The target is a MoaD/ThiS family protein from a Phycisphaerae bacterium.

Target sequence: MGSRPAAARPRERASSESTRRERTLGAVQIRVLIFGGAAALAGARSVTVEVDPPRCDLVLDALGRTLPALRPQLASARLAVNHEFAAFDRPISPEDEVALIAMVSGG

Starting nanobody, numbered sequentially rather than by an antibody scheme: QVQLVESGGGLVQPGGRLRLSCAASGFTGSPSFMQWYRQSPGTERELVAAILGKLGLTDYGDSVKGRFTISRDNAKTTVYLEMNSLKPEDTATYYCSALRRGTEYWGRGTQVTVSS

The predicted pose of the binder on its target:
């Protein structure tokens, strides 16, 4: 006599609610201006990347994924935040002025 | 009111020289990140030269390297483009641009025509 009541009928949870999953909580959109001649390689004067958390190293990583043509330049590139070179672990806010500096030549 | 005003364009023969100026006013502080772009009819704007004066950096489009020089005045309110050895292919409208606080500002442009 082993009756085990089936307590729960599976309610299909289907799936899900797929609503616009675009809301990525915690991730931040950072617009990056591309300094100088690297813009031609990128095909754009700026690009927006989404990063979590918003730090310079993660922005550089995202630039390499988003714009593969820049990868050789990214090996020696730095970000400038508010017109100063930024450490790779520097936090960024959405209001910051962010530019990619691909150090192709000092002059 | 933020303004960028280009001047110095004109008609010049091949092999000639011109100096373009871009006067910046209305910014809080002097803008450090400034650029020259150019555009011919039917083409996309292309980079000519860029300067980030706070870091002492310059860069140039491949087609103008060795012929054009970007610089700033001592008061850091005017950016210049010295254009040497001009060619018919340099004919374009030249625009000054500055980046400040996430916004790009553009001048109205100055025409350069290189023709015999």
């Amino acid at each position: 006599m082993g009756s085990r009541p089936a307590a729960a009928r599976p309610r299909e949870r289907a799936s899900s609610e797929s609503t616009r999953r675009e809301r990525t909580l915690g991730a931040v959109q950072i617009r990056v201006l591309i300094f100088g001649g690297a813009a031609a390689l990128a095909g754009a004067r700026s690009v927006t990347v989404e990063v979590d958390p918003p730090r310079c190293d993660l922005v550089l990583d995202a630039l390499g994924r988003t714009l593969p043509a820049l990868r050789p330049q990214l090996a020696s590139a730095r970000l400038a935040v508010n017109h100063e070179f930024a450490a790779f672990d520097r936090p960024i806010s959405p209001e910051d002025e962010v530019a990619l500096i691909a150090m192709v030549s000092g002059g | 009111q933020v303004q960028l005003v280009e001047s110095g364009g004109g008609l010049v023969q091949p092999g000639g020289r011109l100096r373009l100026s871009c006067a910046a006013s209305g910014f809080t502080g002097s803008p450090s990140f400034m650029q020259w772009y150019r555009q011919s009819p039917g083409t996309e704007r292309e980079l000519v030269a860029a300067i980030l004066g706070k870091l002492g950096l310059t860069d140039y489009g491949d087609s103008v390297k060795g012929r054009f020089t970007i610089s700033r005045d001592n008061a850091k309110t005017t950016v210049y483009l010295e254009m040497n050895s001009l060619k018919p292919e340099d004919t374009a409208t030249y625009y000054c641009s500055a980046l400040r606080r996430g916004t790009e500002y553009w001048g109205r442009g100055t025409q350069v025509t290189v023709s015999s």

Every structure here is a prediction, and every verdict on binding is drawn from those predictions rather than from measurement.

## Position 33 in CDR1

The first variant carries F33S, which is expected to hurt binding. In the parent, here the starting nanobody, Phe33 packs against the target's Phe35 and Ala99. Serine is probably too small and polar to cover that hydrophobic surface, and the variant has no reliably predicted binding position.

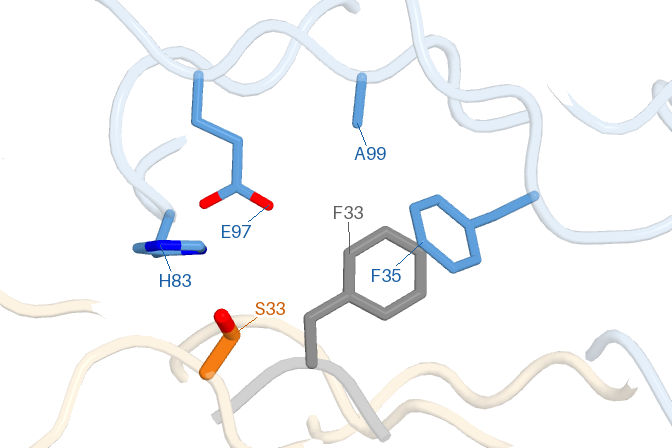
F33S beside target Phe35, His83, Glu97 and Ala99, with the old side chain gray, the new one orange and target residues blue. Only one of the repeated predictions is pictured each time, with dashes for its possible hydrogen bonds; the description keeps to bonds found in a majority of the models.

## Position 35 in CDR1

Q35S is also expected to hurt. The binder's Gln35 only grazes target Gly36, yet shortening it leaves the docking uncertain. So faint a contact does little to explain the result.

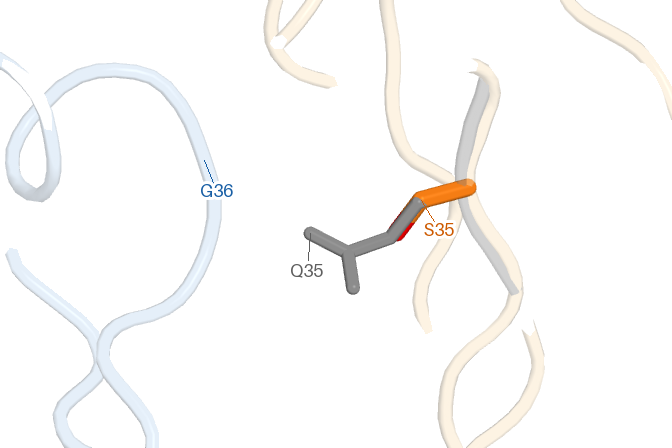
Q35S near target Gly36, with the variant overlaid on the parent's pose.

## Positions 54, 59 and 103

Together, K54Y, D59F and T103Y are expected to hurt. In CDR2, Lys54 rests on target His83, while Asp59 lies against target Gly36 and hydrogen-bonds to the backbone of Gly37. CDR3's Thr103 has no consistent contact. Phenylalanine cannot make the aspartate's hydrogen bond, but any of the three new rings could be why no clear complex emerges.

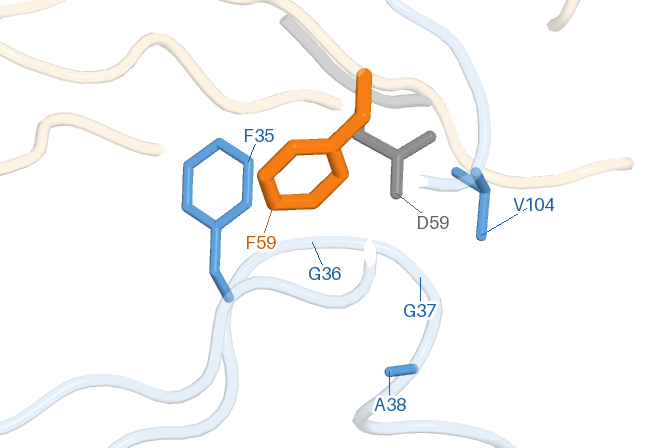
D59F among target Phe35, Gly36 and Gly37, overlaid on the parent's pose.

## Positions 54, 55 and 99

The combination of K54R, L55F and L99V is expected to hurt too. The parent's Lys54 and Leu55, in CDR2, meet target His83 and Phe85, and CDR3's Leu99 meets target Leu33. Each mutation keeps the general chemistry but changes the shape. The docking becomes uncertain, with no single cause identifiable.

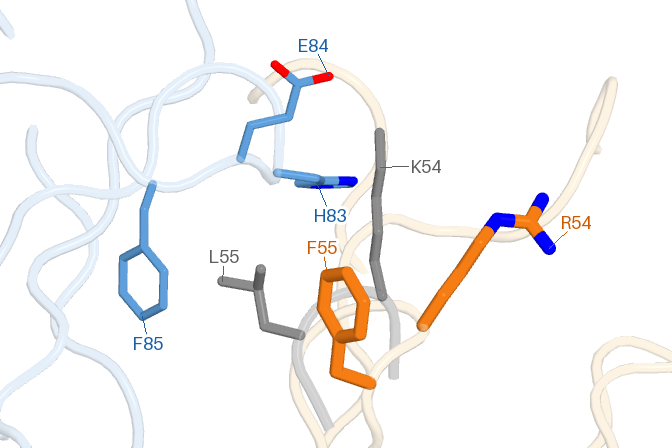
L55F and K54R beside target His83, Glu84 and Phe85, overlaid on the parent's pose.

## Position 99 in CDR3

On its own, L99I is expected to hurt, and the variant cannot be placed reliably on the target. Isoleucine is as hydrophobic as leucine but branches closer to the backbone, which may make it a poorer fit against target Leu33.

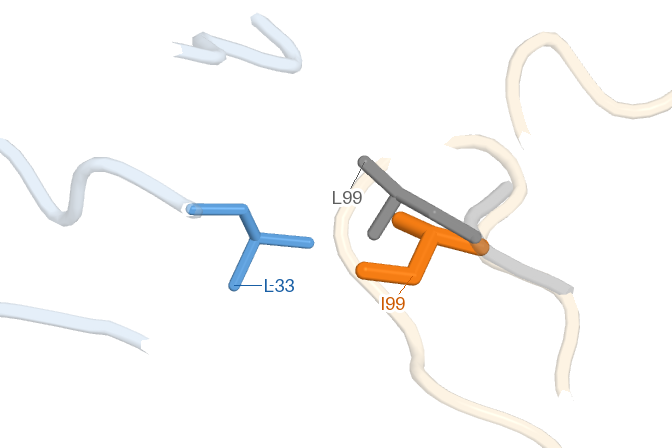
L99I next to target Leu33, overlaid on the parent's pose.

## Positions 52, 99 and 102

L52M, L99F and G102N are together expected to help a great deal. In CDR2, Met52 keeps leucine's contact with target Phe35 and also reaches Ile101. In CDR3, Phe99 extends from target Leu33 to Arg45, while Asn102 keeps glycine's backbone hydrogen bond to target Arg31 and adds packing against it.

Elsewhere, binder Phe33 loses touch with target Ala99, and binder Arg101 loses its backbone hydrogen bond to target Glu97. Broader packing plausibly outweighs these losses, though the credit belongs to the set. This variant becomes the parent.

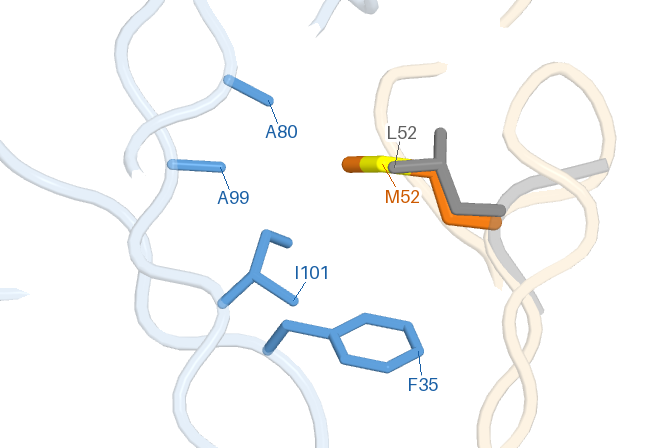
L52M with target Phe35, Ala80, Ala99 and Ile101.

## Position 99 again

F99E is expected to hurt. Glutamate forms a salt bridge with target Arg45 but gives up the ring's packing on Leu33 and Arg45, and binder Met52 slips off target Ile101. New hydrogen bonds elsewhere in CDR3 do not rescue the variant. A broad nonpolar face seems more valuable here than a complementary charge.

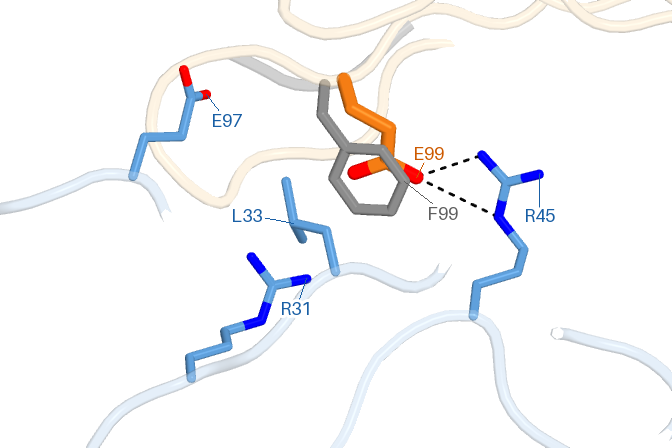
F99E among target Arg31, Leu33, Arg45 and Glu97.

## Position 104 in CDR3

With E104T, the change is expected to hurt badly. The binder's Glu104 both lies against target Arg45 and forms a salt bridge with it. Threonine is shorter and uncharged, and no dependable docking remains, suggesting that this charge pair is an anchor.

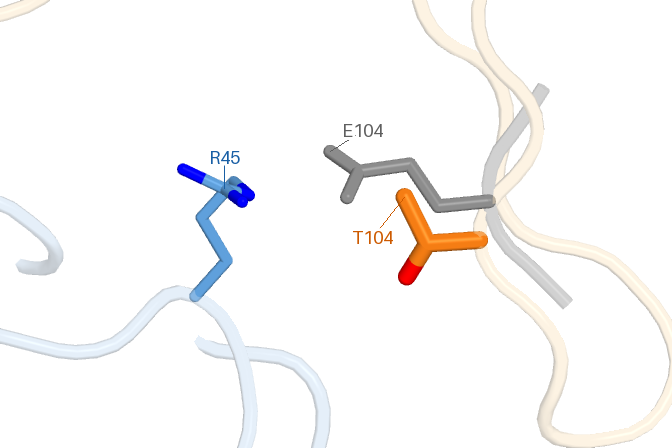
E104T beside target Arg45.

## Position 33 again

F33L is expected to hurt. In the current parent, Phe33 spans target Leu33 and Phe35, whereas leucine reaches only Phe35. Binder Arg100 gains a salt bridge to target Glu97, among other new contacts, without offsetting the loss. Taken with F33S, this suggests that the site needs a large hydrophobic side chain.

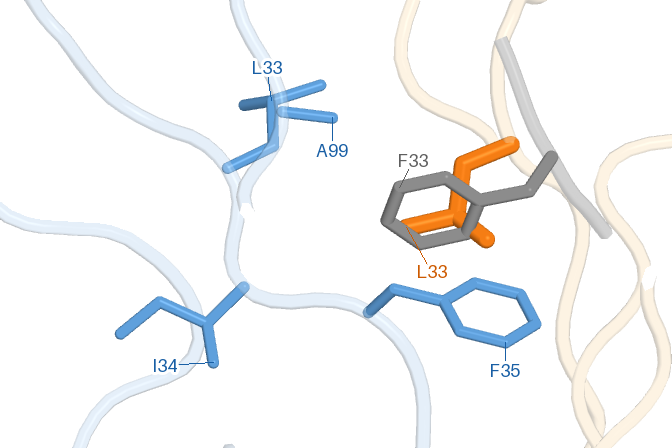
F33L with target Leu33, Ile34, Phe35 and Ala99.

## Position 32 in CDR1

S32Q is expected to help. Serine only brushes target His83 and Glu97. The longer glutamine packs against both, as well as Asn82, and hydrogen-bonds to the backbones of His83 and Glu97. Its amide appears to have the reach to bridge these two target loops.

Binder Phe33 also regains target Ala99, and binder Arg100 and Arg101 engage target Glu97, although binder Asp59 leaves target Met103. Gln32 joins the parent.

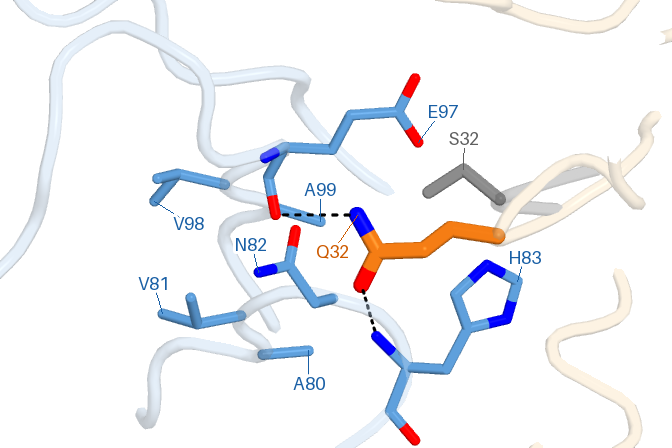
S32Q among target Asn82, His83, Glu97 and their neighbors.

## Position 32 again

Q32G is expected to hurt. Glycine loses both of glutamine's hydrogen bonds and keeps only a faint contact with target His83. Binder Lys54 picks up a salt bridge to target Glu84, but binder Phe33 and Met52 each lose some packing. The result supports a real role for the glutamine side chain.

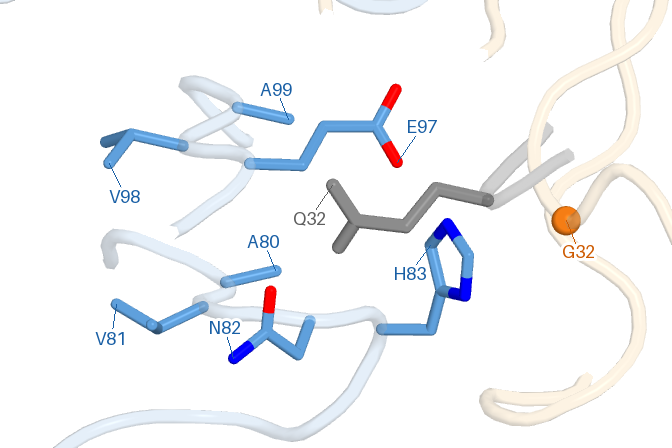
Q32G with target Asn82, His83, Glu97 and their neighbors.

## Position 51 in CDR2

The I51N variant is expected to hurt binding. Either residue only skims target Phe35, so the effect is probably indirect. Neighboring Met52 trades target Ala80 and Ile101 for His83, and binder Gln32 loses its hydrogen bond to the His83 backbone. Isoleucine may support the loop from within the nanobody.

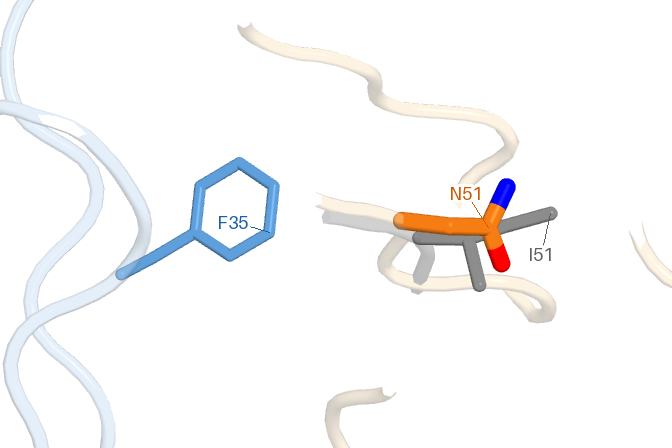
I51N near target Phe35.

## Position 55 in CDR2

L55H is expected to hurt considerably. The parent's Leu55 nestles against target His83, Glu84 and Phe85. Histidine's flat, more polar ring may suit that surface less well than a branched aliphatic side chain, and the binding position becomes unclear.

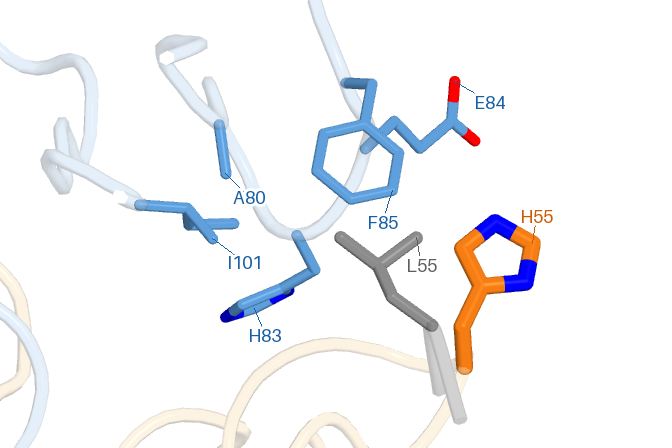
L55H with target Ala80, His83, Glu84, Phe85 and Ile101.

## Position 31 in CDR1

Changing the proline with P31N is expected to hurt. Pro31 makes only glancing contact with target His83, and asparagine makes no lasting contact. Binder Gln32 and Gln35 lose hydrogen bonds to the backbones of target His83 and Gly36, respectively, and binder Phe99 leaves target Arg45. Proline's rigidity may help hold CDR1 in shape.

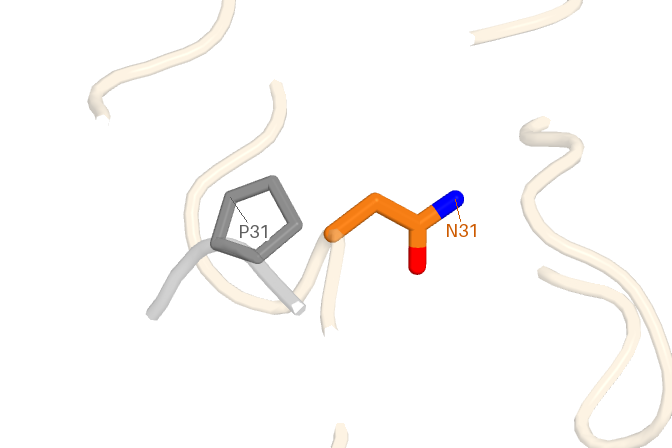
P31N, with no target residue close enough to be drawn.

## Position 52 in CDR2

M52W is expected to hurt severely. Met52 fits against target Phe35, Ala80 and Ile101, and the tryptophan variant has no convincing docking. The site has accommodated leucine and methionine, so a rigid double ring is probably too bulky.

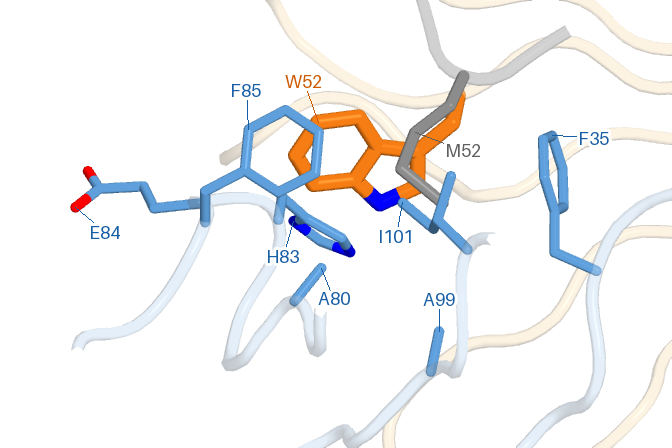
M52W among target Phe35, Ala80, Ile101 and nearby residues.

## Position 102 in CDR3

N102S is expected to hurt substantially. Asn102 packs on target Arg31 and hydrogen-bonds to it through the binder's backbone, while the serine variant cannot be docked with confidence. Lost packing may contribute, but it is an incomplete explanation, since the starting design docked with only glycine here.

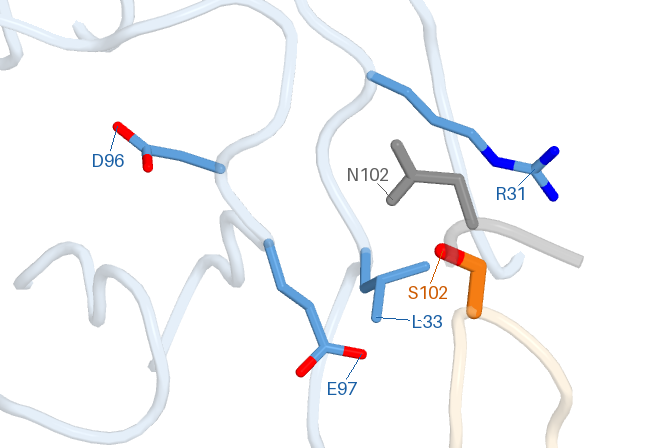
N102S with target Arg31, Leu33, Asp96 and Glu97.

## Position 53 in CDR2

G53I is expected to help. Neither residue makes steady contact with the target. Binder Asp59 regains target Met103, while binder Met52 loses target Ala80 and binder Arg100 loses its salt bridge to target Glu97. These shifts do not explain the gain, though replacing glycine may stiffen CDR2. Ile53 is carried forward.

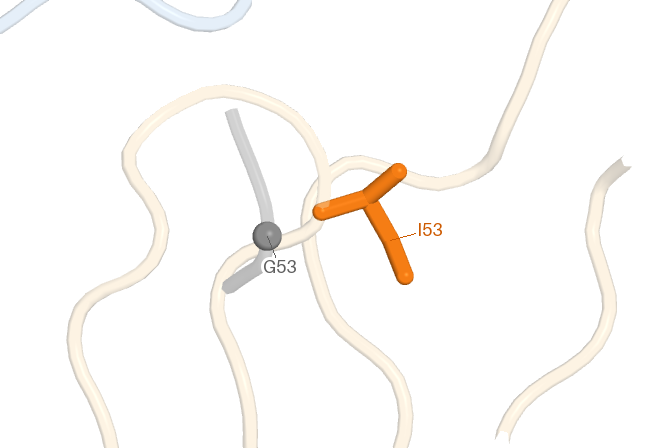
G53I, with no target residue near enough to be drawn.

## Positions 55, 58 and 59

Combining L55F, T58F and D59V in CDR2 is expected to hurt badly. In the parent, Leu55 covers target His83 through Phe85, and Thr58 lightly touches target Phe35 and Met103. Asp59 packs on target Phe35, Gly36 and Met103 and hydrogen-bonds to the Gly37 backbone, a bond valine's side chain cannot make. No reliable complex is predicted, and the three effects cannot be separated.

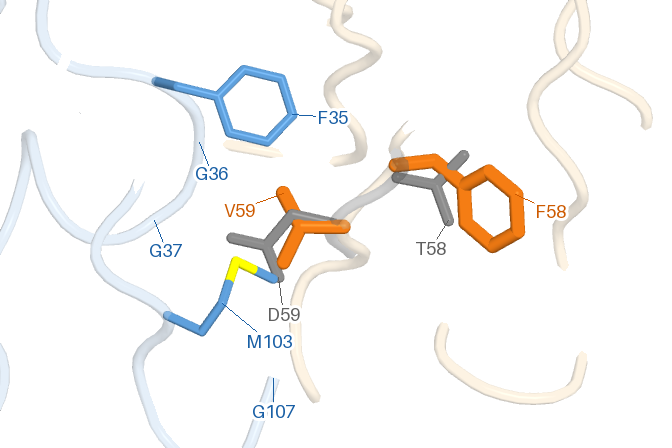
D59V and T58F near target Phe35, Gly36, Gly37 and Met103, overlaid on the parent's pose.

## The resulting design

The best design overall carries S32Q, L52M, G53I, L99F and G102N. Its interface is modelled with confidence, and it is predicted to bind far better than the starting nanobody.

Final sequence: QVQLVESGGGLVQPGGRLRLSCAASGFTGSPQFMQWYRQSPGTERELVAAIMIKLGLTDYGDSVKGRFTISRDNAKTTVYLEMNSLKPEDTATYYCSAFRRNTEYWGRGTQVTVSS

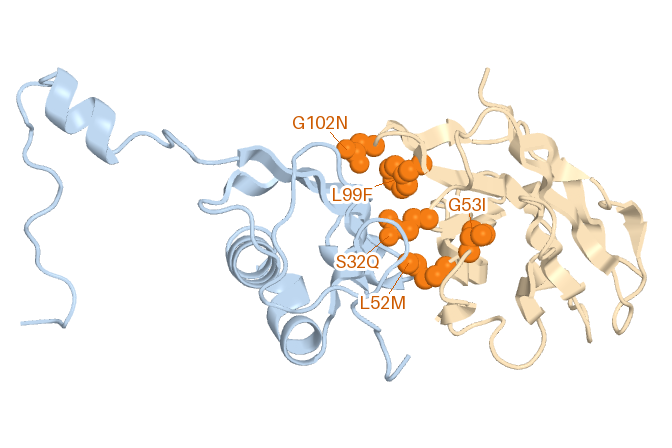
The final complex, with the target pale blue, the binder pale orange and side chains that differ from the start shown as orange spheres.

## What this target wants

The predictions favor well-fitted hydrophobic cover over the target's Leu33, Phe35, Ala99 and Ile101. On the binder, that means phenylalanine at positions 33 and 99 and a flexible methionine at 52, although Met52 and Phe99 arrived together with Asn102 and their separate benefits are unknown. Binder Leu55 suits the target loop from His83 to Phe85.

Around this patch, the models favor specific polar partners. Binder Gln32 bonds to the backbones of target His83 and Glu97, and binder Asn102 rests on target Arg31. Binder Glu104 pairs with target Arg45, which the framework's Tyr37 and Trp106 also flank. Binder Asp59 bonds to the target's Gly37 backbone and looks worth keeping, though it was only changed alongside other residues. Residues with little direct contact matter too, with the binder's Pro31, Ile51 and Ile53 all preferred over the alternatives tried.

The predictions argue against shrinking binder positions 32, 33 or 35, placing tryptophan at 52, histidine at 55 or serine at 102, or removing the charge at 104. At 99, they disfavor both isoleucine and glutamate, the latter even though it adds a salt bridge.